Heavy and light chain mutations against a bacterial N-acetyltransferase domain

The target is an N-acetyltransferase domain-containing protein from Bacteria, with this sequence: MEHAIAHQTDKSRYVLTVDGTEAGACYYVDAGDTREFNHTVIKDAFRGQGLSAPLIKAALDDARGVGKQVIASCSAVAHFIEKNPEYRDLLRPEGI
The starting binder is an antibody Fv, heavy chain then light chain: VH: EVQLVQSGAEVKKPGESLKISCQAFGYDFLYDPLEWIRQMPGQGLEWIGLIFPHNSRTNYNENFKGQATLSADKSSSTAYLQWSSLKASDTAMYFCARLEISVVKKRLTYYWGQGTMVTVSS VL: DVVMTQTPLSLPVTPGEPASISCTSGQSLLSSRGKNYLHWYLQKPGQSPKLLIYKASNRASGVPDRFSGSGSGTDFTLKISRVEAEDVGVYFCSQRLSWPPTFGQGTKLEIK

Here is the predicted structure of the unmutated complex.
Amino acid sequence: MEHAIAHQTDKSRYVLTVDGTEAGACYYVDAGDTREFNHTVIKDAFRGQGLSAPLIKAALDDARGVGKQVIASCSAVAHFIEKNPEYRDLLRPEGI
Amino acid sequence: EVQLVQSGAEVKKPGESLKISCQAFGYDFLYDPLEWIRQMPGQGLEWIGLIFPHNSRTNYNENFKGQATLSADKSSSTAYLQWSSLKASDTAMYFCARLEISVVKKRLTYYWGQGTMVTVSS
Amino acid sequence: DVVMTQTPLSLPVTPGEPASISCTSGQSLLSSRGKNYLHWYLQKPGQSPKLLIYKASNRASGVPDRFSGSGSGTDFTLKISRVEAEDVGVYFCSQRLSWPPTFGQGTKLEIK
Repeated sequence: MEHAIAHQTDKSRYVLTVDGTEAGACYYVDAGDTREFNHTVIKDAFRGQGLSAPLIKAALDDARGVGKQVIASCSAVAHFIEKNPEYRDLLRPEGI
Repeated sequence: EVQLVQSGAEVKKPGESLKISCQAFGYDFLYDPLEWIRQMPGQGLEWIGLIFPHNSRTNYNENFKGQATLSADKSSSTAYLQWSSLKASDTAMYFCARLEISVVKKRLTYYWGQGTMVTVSS
Repeated sequence: DVVMTQTPLSLPVTPGEPASISCTSGQSLLSSRGKNYLHWYLQKPGQSPKLLIYKASNRASGVPDRFSGSGSGTDFTLKISRVEAEDVGVYFCSQRLSWPPTFGQGTKLEIK
């Protein structure tokens, strides 16, 4: 199983593909230096395979690389950060 | 039980340097930011800066850049504040504080150390 | 730096009476996401400050419901519905929207 993640800046999302098929996306809204992740979806055919983790990881790694502070309003992203606390330095302290 | 234990009071002369410590207990030291705030006699509080211990990222109050240096020792769960070339006006109670963030529950909590009194006088 | 101004600076209160403290920010603390990045702290005599209210109106864990915060933008109020003896100390407001975080000069609450 080969998955890939692409940043579609024009649609404000990160897209997960599995063997070339779109499997999910992580959406955001930017405001200045802040990126708010507000919606994450994994398509039904791909659920239960742990695929949201690599998608969210890639989104957070990219946000770090471009200097964005993160608001995790989406429950999937918030849960990911809870499980992977090395990403807590991206949070605005009050970005909850 | 979360606890921040700071090193003892210090008496210094102008021009000397300072290194004080803040040892963390009861939480995962690496991943919450640890902040330093000082309180001058009869005056309000001044934020000095913060550090994320796991990667040593820091943010400083611009007013204290070049004077304050923050560091952390992961193995001992200890944060340090260093201050170069002390002045009498740096006399203050220095606090470390841990910001606890519950991302899922959307809550904030602060835990403060007991403070380290630093007196700078000739 | 964002200037935070508290009034009054000294607040003598008879136990059981209400108390009110005002905090004014030199610029709006309302974020683009609709949150006010204004916090209140209490420093009891001989102790470190403790978080009392965060984001203008949310009580921190363990804080009695006689404490409430209100306001938005530049003007904020902390209210104590009935002051108790253990409420004595210095109250600080603080903003954390604009870096560095800044604090008001403090309001000393005393029992008269």
Every structure and binding call below was computed by structure prediction; none was measured. Residues are numbered sequentially along each chain.

Round 1 changed the starting design at two heavy chain positions, H54L in CDR-H2 and L108F in CDR-H3. Once the H54L and L108F variant was adopted, the binder was predicted to hold the target more tightly, and both mutations were carried forward. Heavy H54 had hydrogen-bonded to the backbone of target E86 and touched E86 and D89; L54 kept only E86. Heavy L108 had rested on target E94 and I96, and F108 kept only E94. Elsewhere, heavy Y31 gained a backbone hydrogen bond to R88, and heavy K106 gained one from its side chain to the backbone of S73. The direct contacts shrank, so they don't explain the gain.

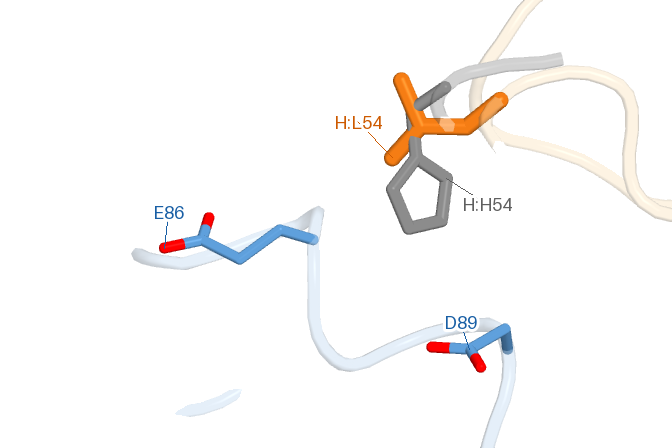
Heavy H54L beside target residues E86 and D89, with the old side chain in gray, the new one in orange and the target in blue. Here and below, any dashes link polar atoms that lie close in one sampled model; the text follows the consensus of the predictions, so the two can differ.

Round 2 combined heavy F108Y in CDR-H3 with light K55V in CDR-L2. Versus the current lead, the pair was predicted to bind worse, and neither mutation was kept. Heavy Y108 still lay against target E94 and added I96. Light K55 had hydrogen-bonded through its side chain to the backbone of I96, whereas V55 made only slight contact there. Valine has no polar group with which to replace that bond, which may account for the drop, though the two mutations were not tested apart.

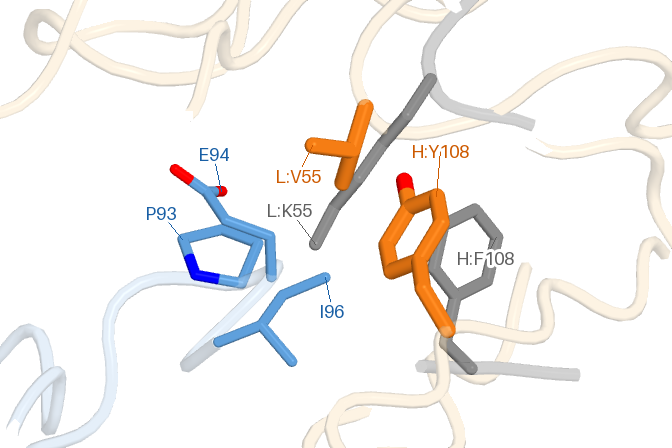
Heavy F108Y and light K55V, shown with target residues P93, E94 and I96.

Round 3 joined heavy F52Y in CDR-H2 to light L97Y in CDR-L3. Note on F52Y with L97Y: predicted binding stayed put, and the current lead was left unchanged. Heavy F52 had covered target R88 and D89; Y52 kept D89 and hydrogen-bonded to the backbone of L91. Light L97 gave up its own backbone hydrogen bond to R92, and Y97 made only light contact with E94 and G95. Heavy L54 also lost its contact with E86, and light R33 its salt bridge with E36. The new tyrosine bond may have been offset by these losses.

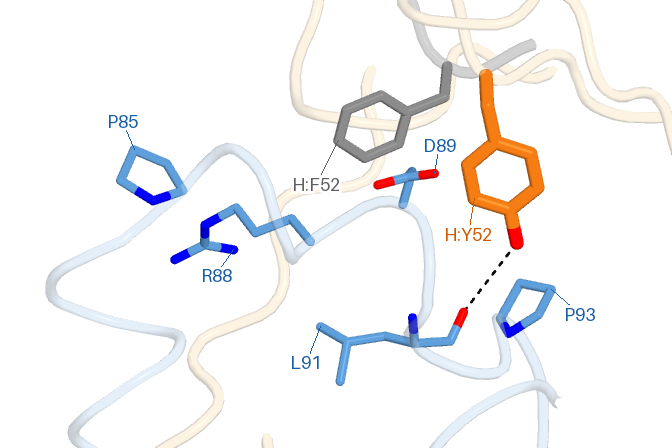
Heavy F52Y, shown with target residues P85, R88, D89, L91 and P93.

Round 4 made three heavy chain mutations at once: D32L in CDR-H1, F52Q in CDR-H2 and V104K in CDR-H3. The triple change seemed to hurt badly, by prediction, and was dropped. In the current lead, D32 formed a salt bridge with target R88, F52 lay over R88 and D89, and V104 nestled against A78, H79 and E82. The variant could not be placed on the target with any certainty, so there are no new contacts to compare. Leucine cannot pair with the charge on R88, which is one likely cost, but the three mutations cannot be separated.

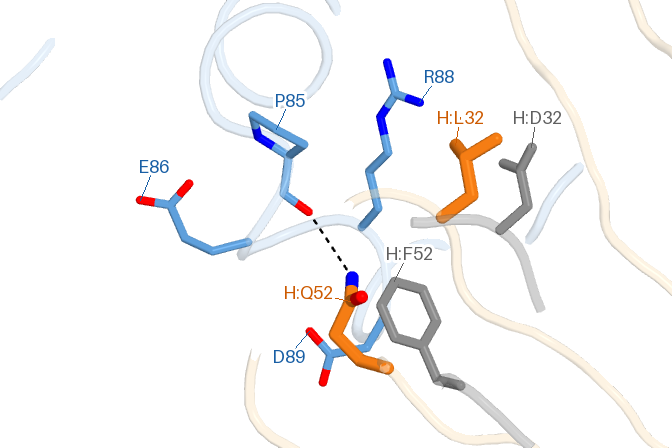
Heavy F52Q and D32L, shown with target residues P85, E86, R88 and D89.

Round 5 brought together heavy L54H in CDR-H2 with S102K and K106R in CDR-H3. Basically, this trio pushed predicted binding upward, and all three became part of the current lead. Heavy H54 again hydrogen-bonded to the backbone of target E86 while touching that residue. K102 made slight contact with E82 and I96, where S102 had grazed only I96. R106 hydrogen-bonded to the backbones of both A72 and S73, where K106 had reached S73 alone. Heavy V104 gained a backbone hydrogen bond to E82, while Y31 and I101 each lost theirs to R88. The added polar contacts may outweigh those losses, but no single mutation can claim the gain.

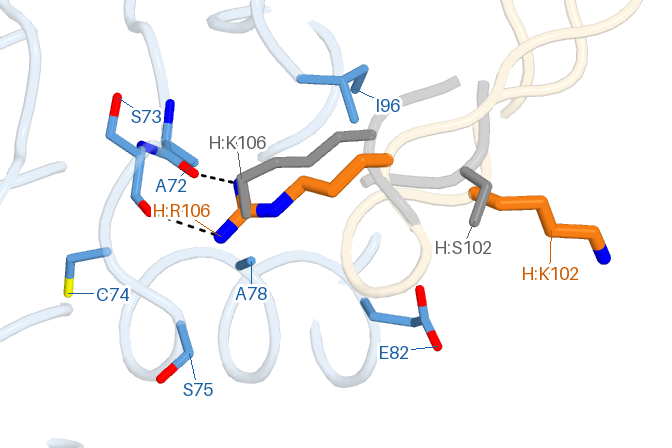
Heavy K106R and S102K, shown with target residues A72, S73, C74, S75, A78, E82 and I96.

Round 6 put heavy N55K in CDR-H2 together with light S98G in CDR-L3. Once the N55K and S98G variant was adopted, the binder was expected to hold the target more tightly, and both mutations were carried forward. Heavy N55 had only grazed target R64 and D89; K55 lay firmly against both. Its positive charge suits acidic D89 but sits close to the like charge of R64, so the attraction to D89 is at best a partial explanation. Light G98 made slight contact with E94 in place of R92. Around them, heavy Y31 regained its backbone hydrogen bond to R88 and L50 met P93. Heavy H54 lost its hydrogen bond, and heavy R57 exchanged its salt bridge with D89 for contact with Q69.

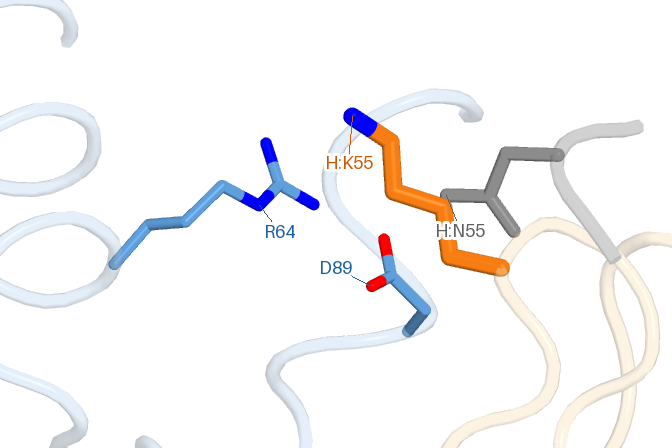
Heavy N55K, shown with target residues R64 and D89.

Round 7 paired heavy R57Y in CDR-H2 with light G98L in CDR-L3. Versus the current lead, the pair was predicted to bind far worse, and it was not kept. Heavy R57 had touched target Q69 and D89 while its side chain hydrogen-bonded to the backbones of D89, L90 and L91. Y57 hydrogen-bonded to Q69 and still touched D89, but made none of those backbone bonds. Light L98 found no lasting contact. Heavy Y31 lost its bond to R88, L50 its contact with P93, and K55 its contact with D89. The missing arginine bonds are a plausible cause, though light G98L changed too.

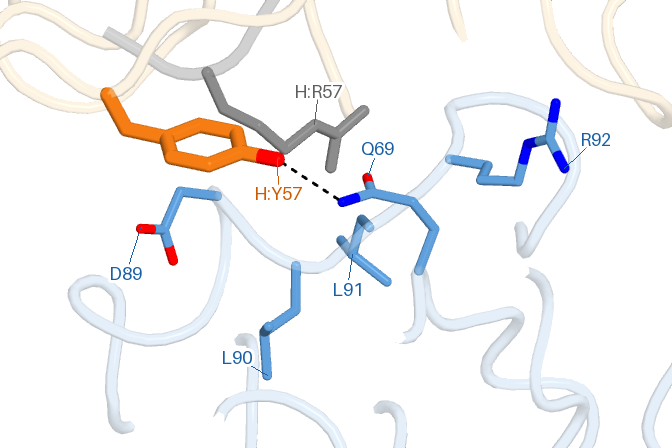
Heavy R57Y, shown with target residues Q69, D89, L90, L91 and R92.

Round 8 tested heavy R57S by itself. Note on R57S: predicted binding went down sharply, and the arginine stayed. S57 hydrogen-bonded to the side chain of target D89 and touched it, but lost Q69 and the backbone bonds to D89, L90 and L91. Heavy K55 also let go of D89. Light S32 gained a hydrogen bond to E36 and light K55 one to the backbone of I96, without rescuing the prediction. Serine is polar but probably too short to cover the same stretch.

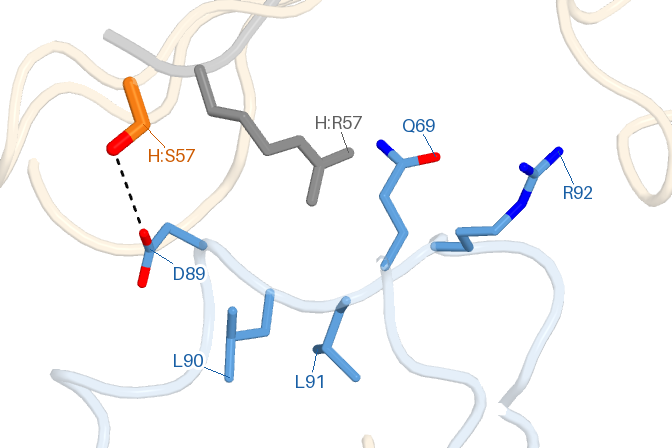
Heavy R57S, shown with target residues Q69, D89, L90, L91 and R92.

Round 9 tested heavy R57M, again alone. The R57M change seemed to hurt severely, by prediction, and the current lead stood. M57 kept its contact with target D89 but lost Q69 and every backbone hydrogen bond the arginine had made. Heavy Y31 lost its bond to R88, H54 its contact with E86, and K55 its contact with D89. Methionine is long but uncharged, so length without arginine's hydrogen-bonding group appears not to be enough.

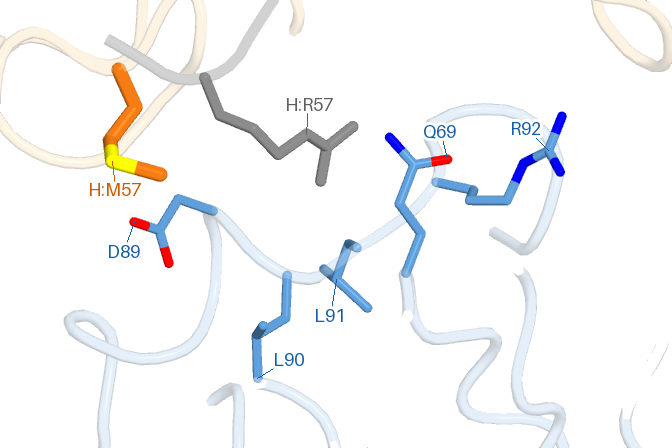
Heavy R57M, shown with target residues Q69, D89, L90, L91 and R92.

Round 10 joined heavy F52I in CDR-H2 to I101E in CDR-H3. Basically, F52I with I101E pushed predicted binding steeply downward, and both were discarded. Heavy F52 had covered target R88 and D89. Heavy I101 had made a backbone hydrogen bond to R88 and rested on L91, P93 and I96. The variant's placement was too uncertain to read new contacts from. Putting a charged glutamate beside those three nonpolar residues is a likely problem, but the loss of the aromatic ring at position 52 may matter as well.

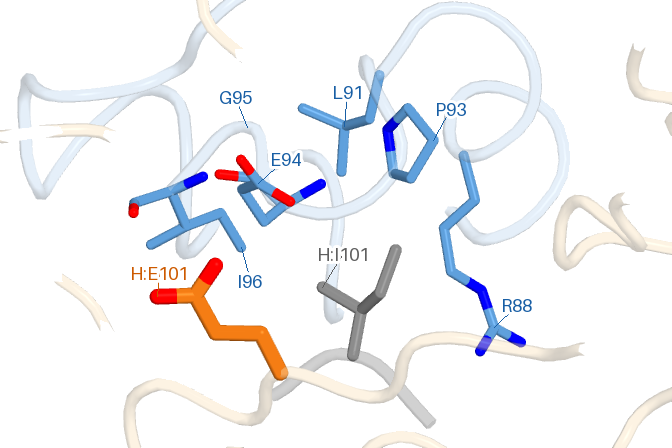
Heavy I101E, shown with target residues R88, L91, P93, E94, G95 and I96.

Round 11 made one light chain mutation, Y37D in CDR-L1. Once the Y37D variant was modelled, the binder was predicted to hold the target as before, so the current lead kept its tyrosine. Light Y37 had hydrogen-bonded to the backbone of target G95 and touched G95 and I96. D37 only grazed I96. Light R33, however, gained a hydrogen bond to the backbone of I96, which may have made up for the loss.

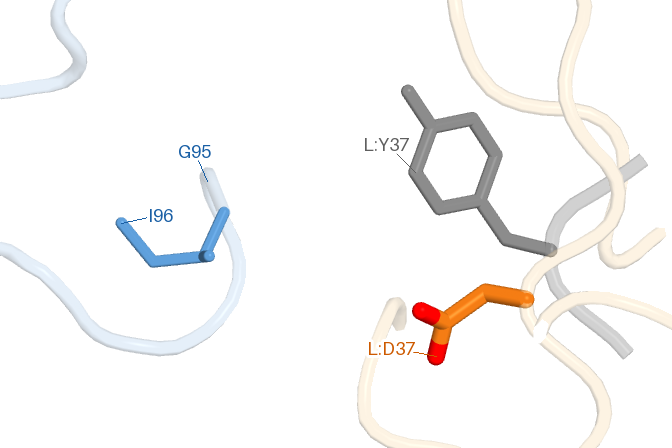
Light Y37D, shown with target residues G95 and I96.

Round 12 changed heavy F108 in CDR-H3 back to leucine, F108L, with nothing else altered. Versus the current lead, F108L was predicted to bind better, and it was carried forward. Heavy F108 had rested on target I96 alone; L108 touched both P93 and I96. Light K55 regained its hydrogen bond to the backbone of I96, and heavy R106 added contact with S73. Against that, heavy I101 lost its contact with I96, and R57 came near the like charge of R92. A smaller nonpolar side chain may simply fit better beside P93 and I96.

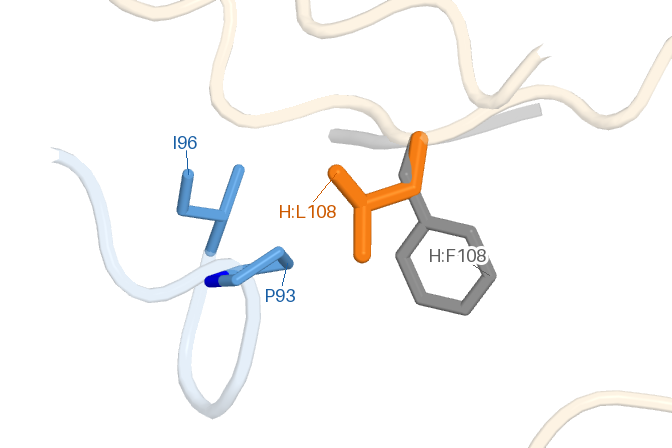
Heavy F108L, shown with target residues P93 and I96.

Round 13 combined two CDR-H2 mutations, heavy L50F and N59Y. Note on L50F with N59Y: predicted binding went down, and neither was kept. F50 still met target P93, as L50 had. N59 had hydrogen-bonded to Q69, while Y59 only lay against it. Heavy R57 formed a salt bridge with D89 but lost its contact and hydrogen bond with Q69 and its bond to the D89 backbone, and it moved close to R64. The bulkier neighbors may have disturbed R57, though which one did so is unclear.

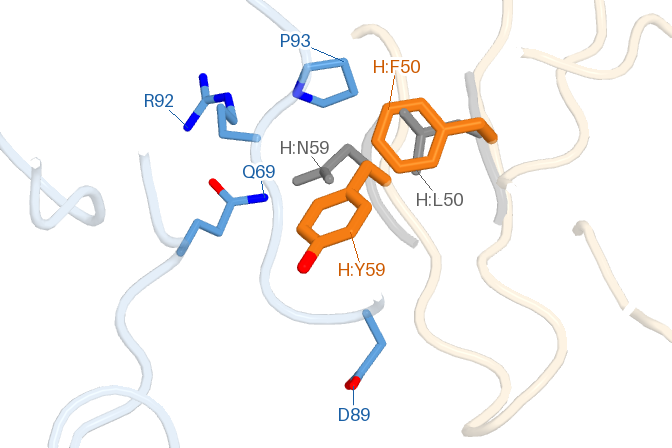
Heavy N59Y and L50F, shown with target residues Q69, D89, R92 and P93.

Round 14 altered both chains, with heavy D32G in CDR-H1 and light R96S in CDR-L3. The paired change seemed to hurt greatly, by prediction, and was dropped. Heavy D32 had formed a salt bridge with target R88. Light R96 had formed another with E94, rested on P93 and shared a backbone-to-backbone hydrogen bond with G95. No trustworthy placement of the variant emerged. Glycine and serine carry no charge, so both salt bridges would be lost, a likely reason that does not say which mattered more.

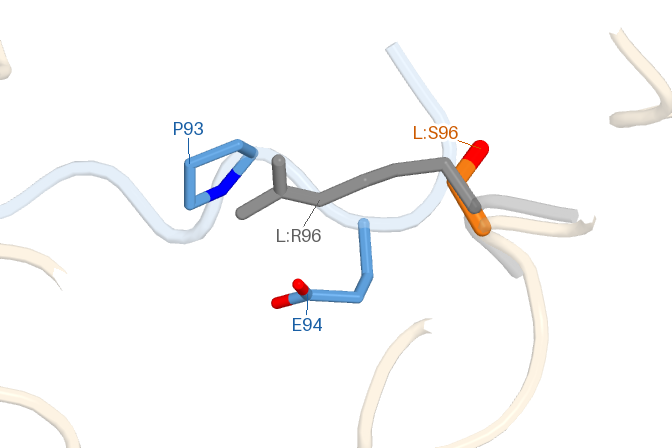
Light R96S, laid onto the earlier design's pose, with target residues P93 and E94.

Round 15 paired heavy R57Y in CDR-H2 with K102Y in CDR-H3. Basically, R57Y with K102Y pushed predicted binding far downward, and the current lead was unchanged. Y57 kept a hydrogen bond to target Q69 and contact with D89, but lost the bonds to the backbones of D89, L90 and L91. Y102 grazed E82 and I96 just as K102 had. Heavy K55 lost R64 and D89, and Y31 its bond to R88. With so little altered around position 102, the loss of R57 is the likelier cause.

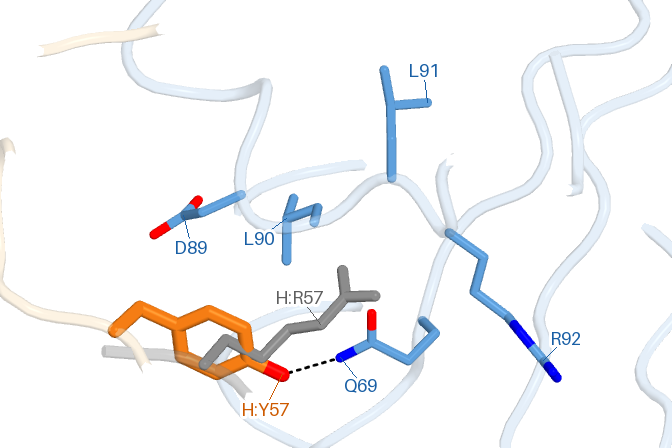
Heavy R57Y, shown with target residues Q69, D89, L90, L91 and R92.

Round 16 made three mutations: heavy V104I and L108I in CDR-H3, and light R96A in CDR-L3. Once this variant was modelled, the binder was predicted to hold the target far more loosely, and none was kept. Heavy I104 lost target A78 and its backbone hydrogen bond to E82. I108 touched E94 instead of P93 and I96. Light A96 lost the salt bridge with E94, which uncharged alanine cannot make, though its backbone bonded to R92. Any of these could contribute, and the round does not separate them.

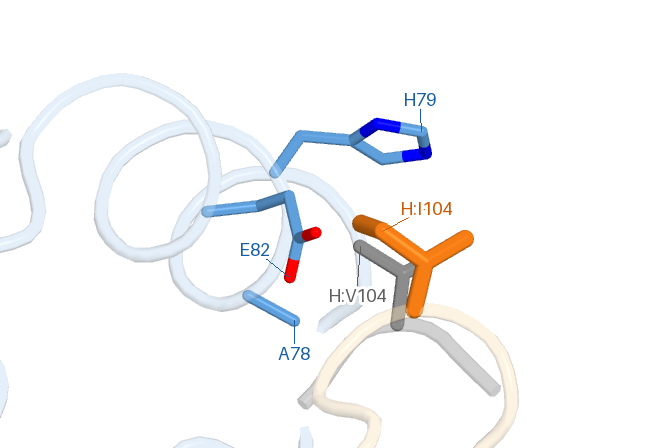
Heavy V104I, shown with target residues A78, H79 and E82.

Round 17 tested heavy V103I in CDR-H3 alone. Versus the current lead, V103I was predicted to bind equally well, so the valine stayed. I103 kept contact with target A78 and its own backbone hydrogen bond to E82, and reached I81, E82 and L91 too. Heavy R57 lost its hydrogen bond to Q69, which may have offset the wider nonpolar contact.

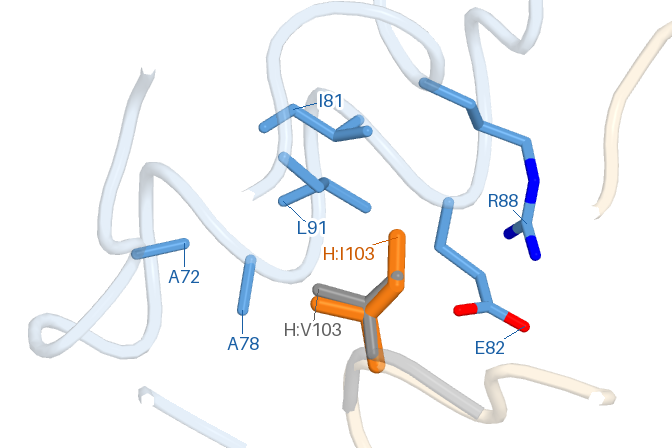
Heavy V103I, shown with target residues A72, A78, I81, E82, R88 and L91.

Round 18 joined heavy K55N in CDR-H2 to V104I in CDR-H3. Note on K55N with V104I: predicted binding went down heavily, and the current lead stood. N55 hydrogen-bonded to target D89 but no longer touched R64. I104 kept A78, H79 and E82 yet lost its backbone hydrogen bond to E82. Heavy Y31 also lost its bond to R88, and L50 its contact with P93. The lost backbone bonds may matter, but the contacts do not divide the blame.

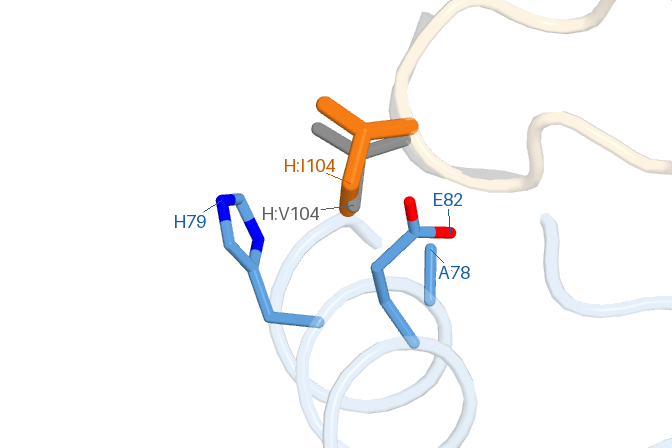
Heavy V104I, shown with target residues A78, H79 and E82.

The overall best was therefore the design from round 12, predicted to bind far better than the start. It differs from the start by heavy N55K, S102K and K106R and light S98G; heavy positions 54 and 108 returned to their original histidine and leucine. Its sequence is: VH: EVQLVQSGAEVKKPGESLKISCQAFGYDFLYDPLEWIRQMPGQGLEWIGLIFPHKSRTNYNENFKGQATLSADKSSSTAYLQWSSLKASDTAMYFCARLEIKVVKRRLTYYWGQGTMVTVSS VL: DVVMTQTPLSLPVTPGEPASISCTSGQSLLSSRGKNYLHWYLQKPGQSPKLLIYKASNRASGVPDRFSGSGSGTDFTLKISRVEAEDVGVYFCSQRLGWPPTFGQGTKLEIK

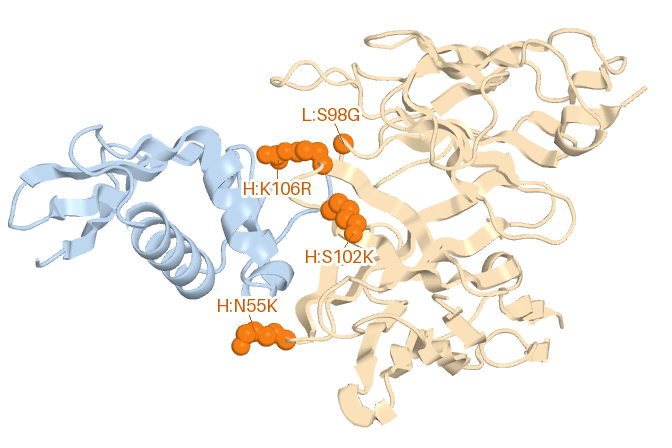
The whole final complex, with the target in pale blue, the binder in pale orange and the side chains that differ from the start as orange spheres.

What this target wants, as far as the predictions favor anything, is clearest at heavy position 57. Keep arginine there: it hydrogen-bonds to the backbones of D89, L90 and L91, and tyrosine, serine and methionine all fared far worse, the last two as single changes. At heavy 108, leucine against P93 and I96 beat phenylalanine in a direct test.

Other preferences are less certain because mutations came together. Keep an acid at heavy 32 to pair with R88, and arginine at light 96 to pair with E94; uncharged replacements appeared only in variants that fell far. Keep an aromatic at heavy 52 over D89, where tyrosine was tolerated but glutamine and isoleucine sat in failing combinations. Keep valine at heavy 104, since lysine and isoleucine both came with large losses. Lysine at heavy 55 and arginine at heavy 106 arrived with gains, near D89 and at the backbones of A72 and S73. Asparagine at heavy 59 and lysine at light 55 also look worth keeping for their hydrogen bonds to Q69 and the backbone of I96.

Some positions have room: heavy 103 accepted isoleucine and light 37 accepted aspartate, each with no predicted change. Above all, avoid trading away heavy R57, and be wary of removing the charges that face R88 and E94 or placing an acid at heavy 101, among L91, P93 and I96.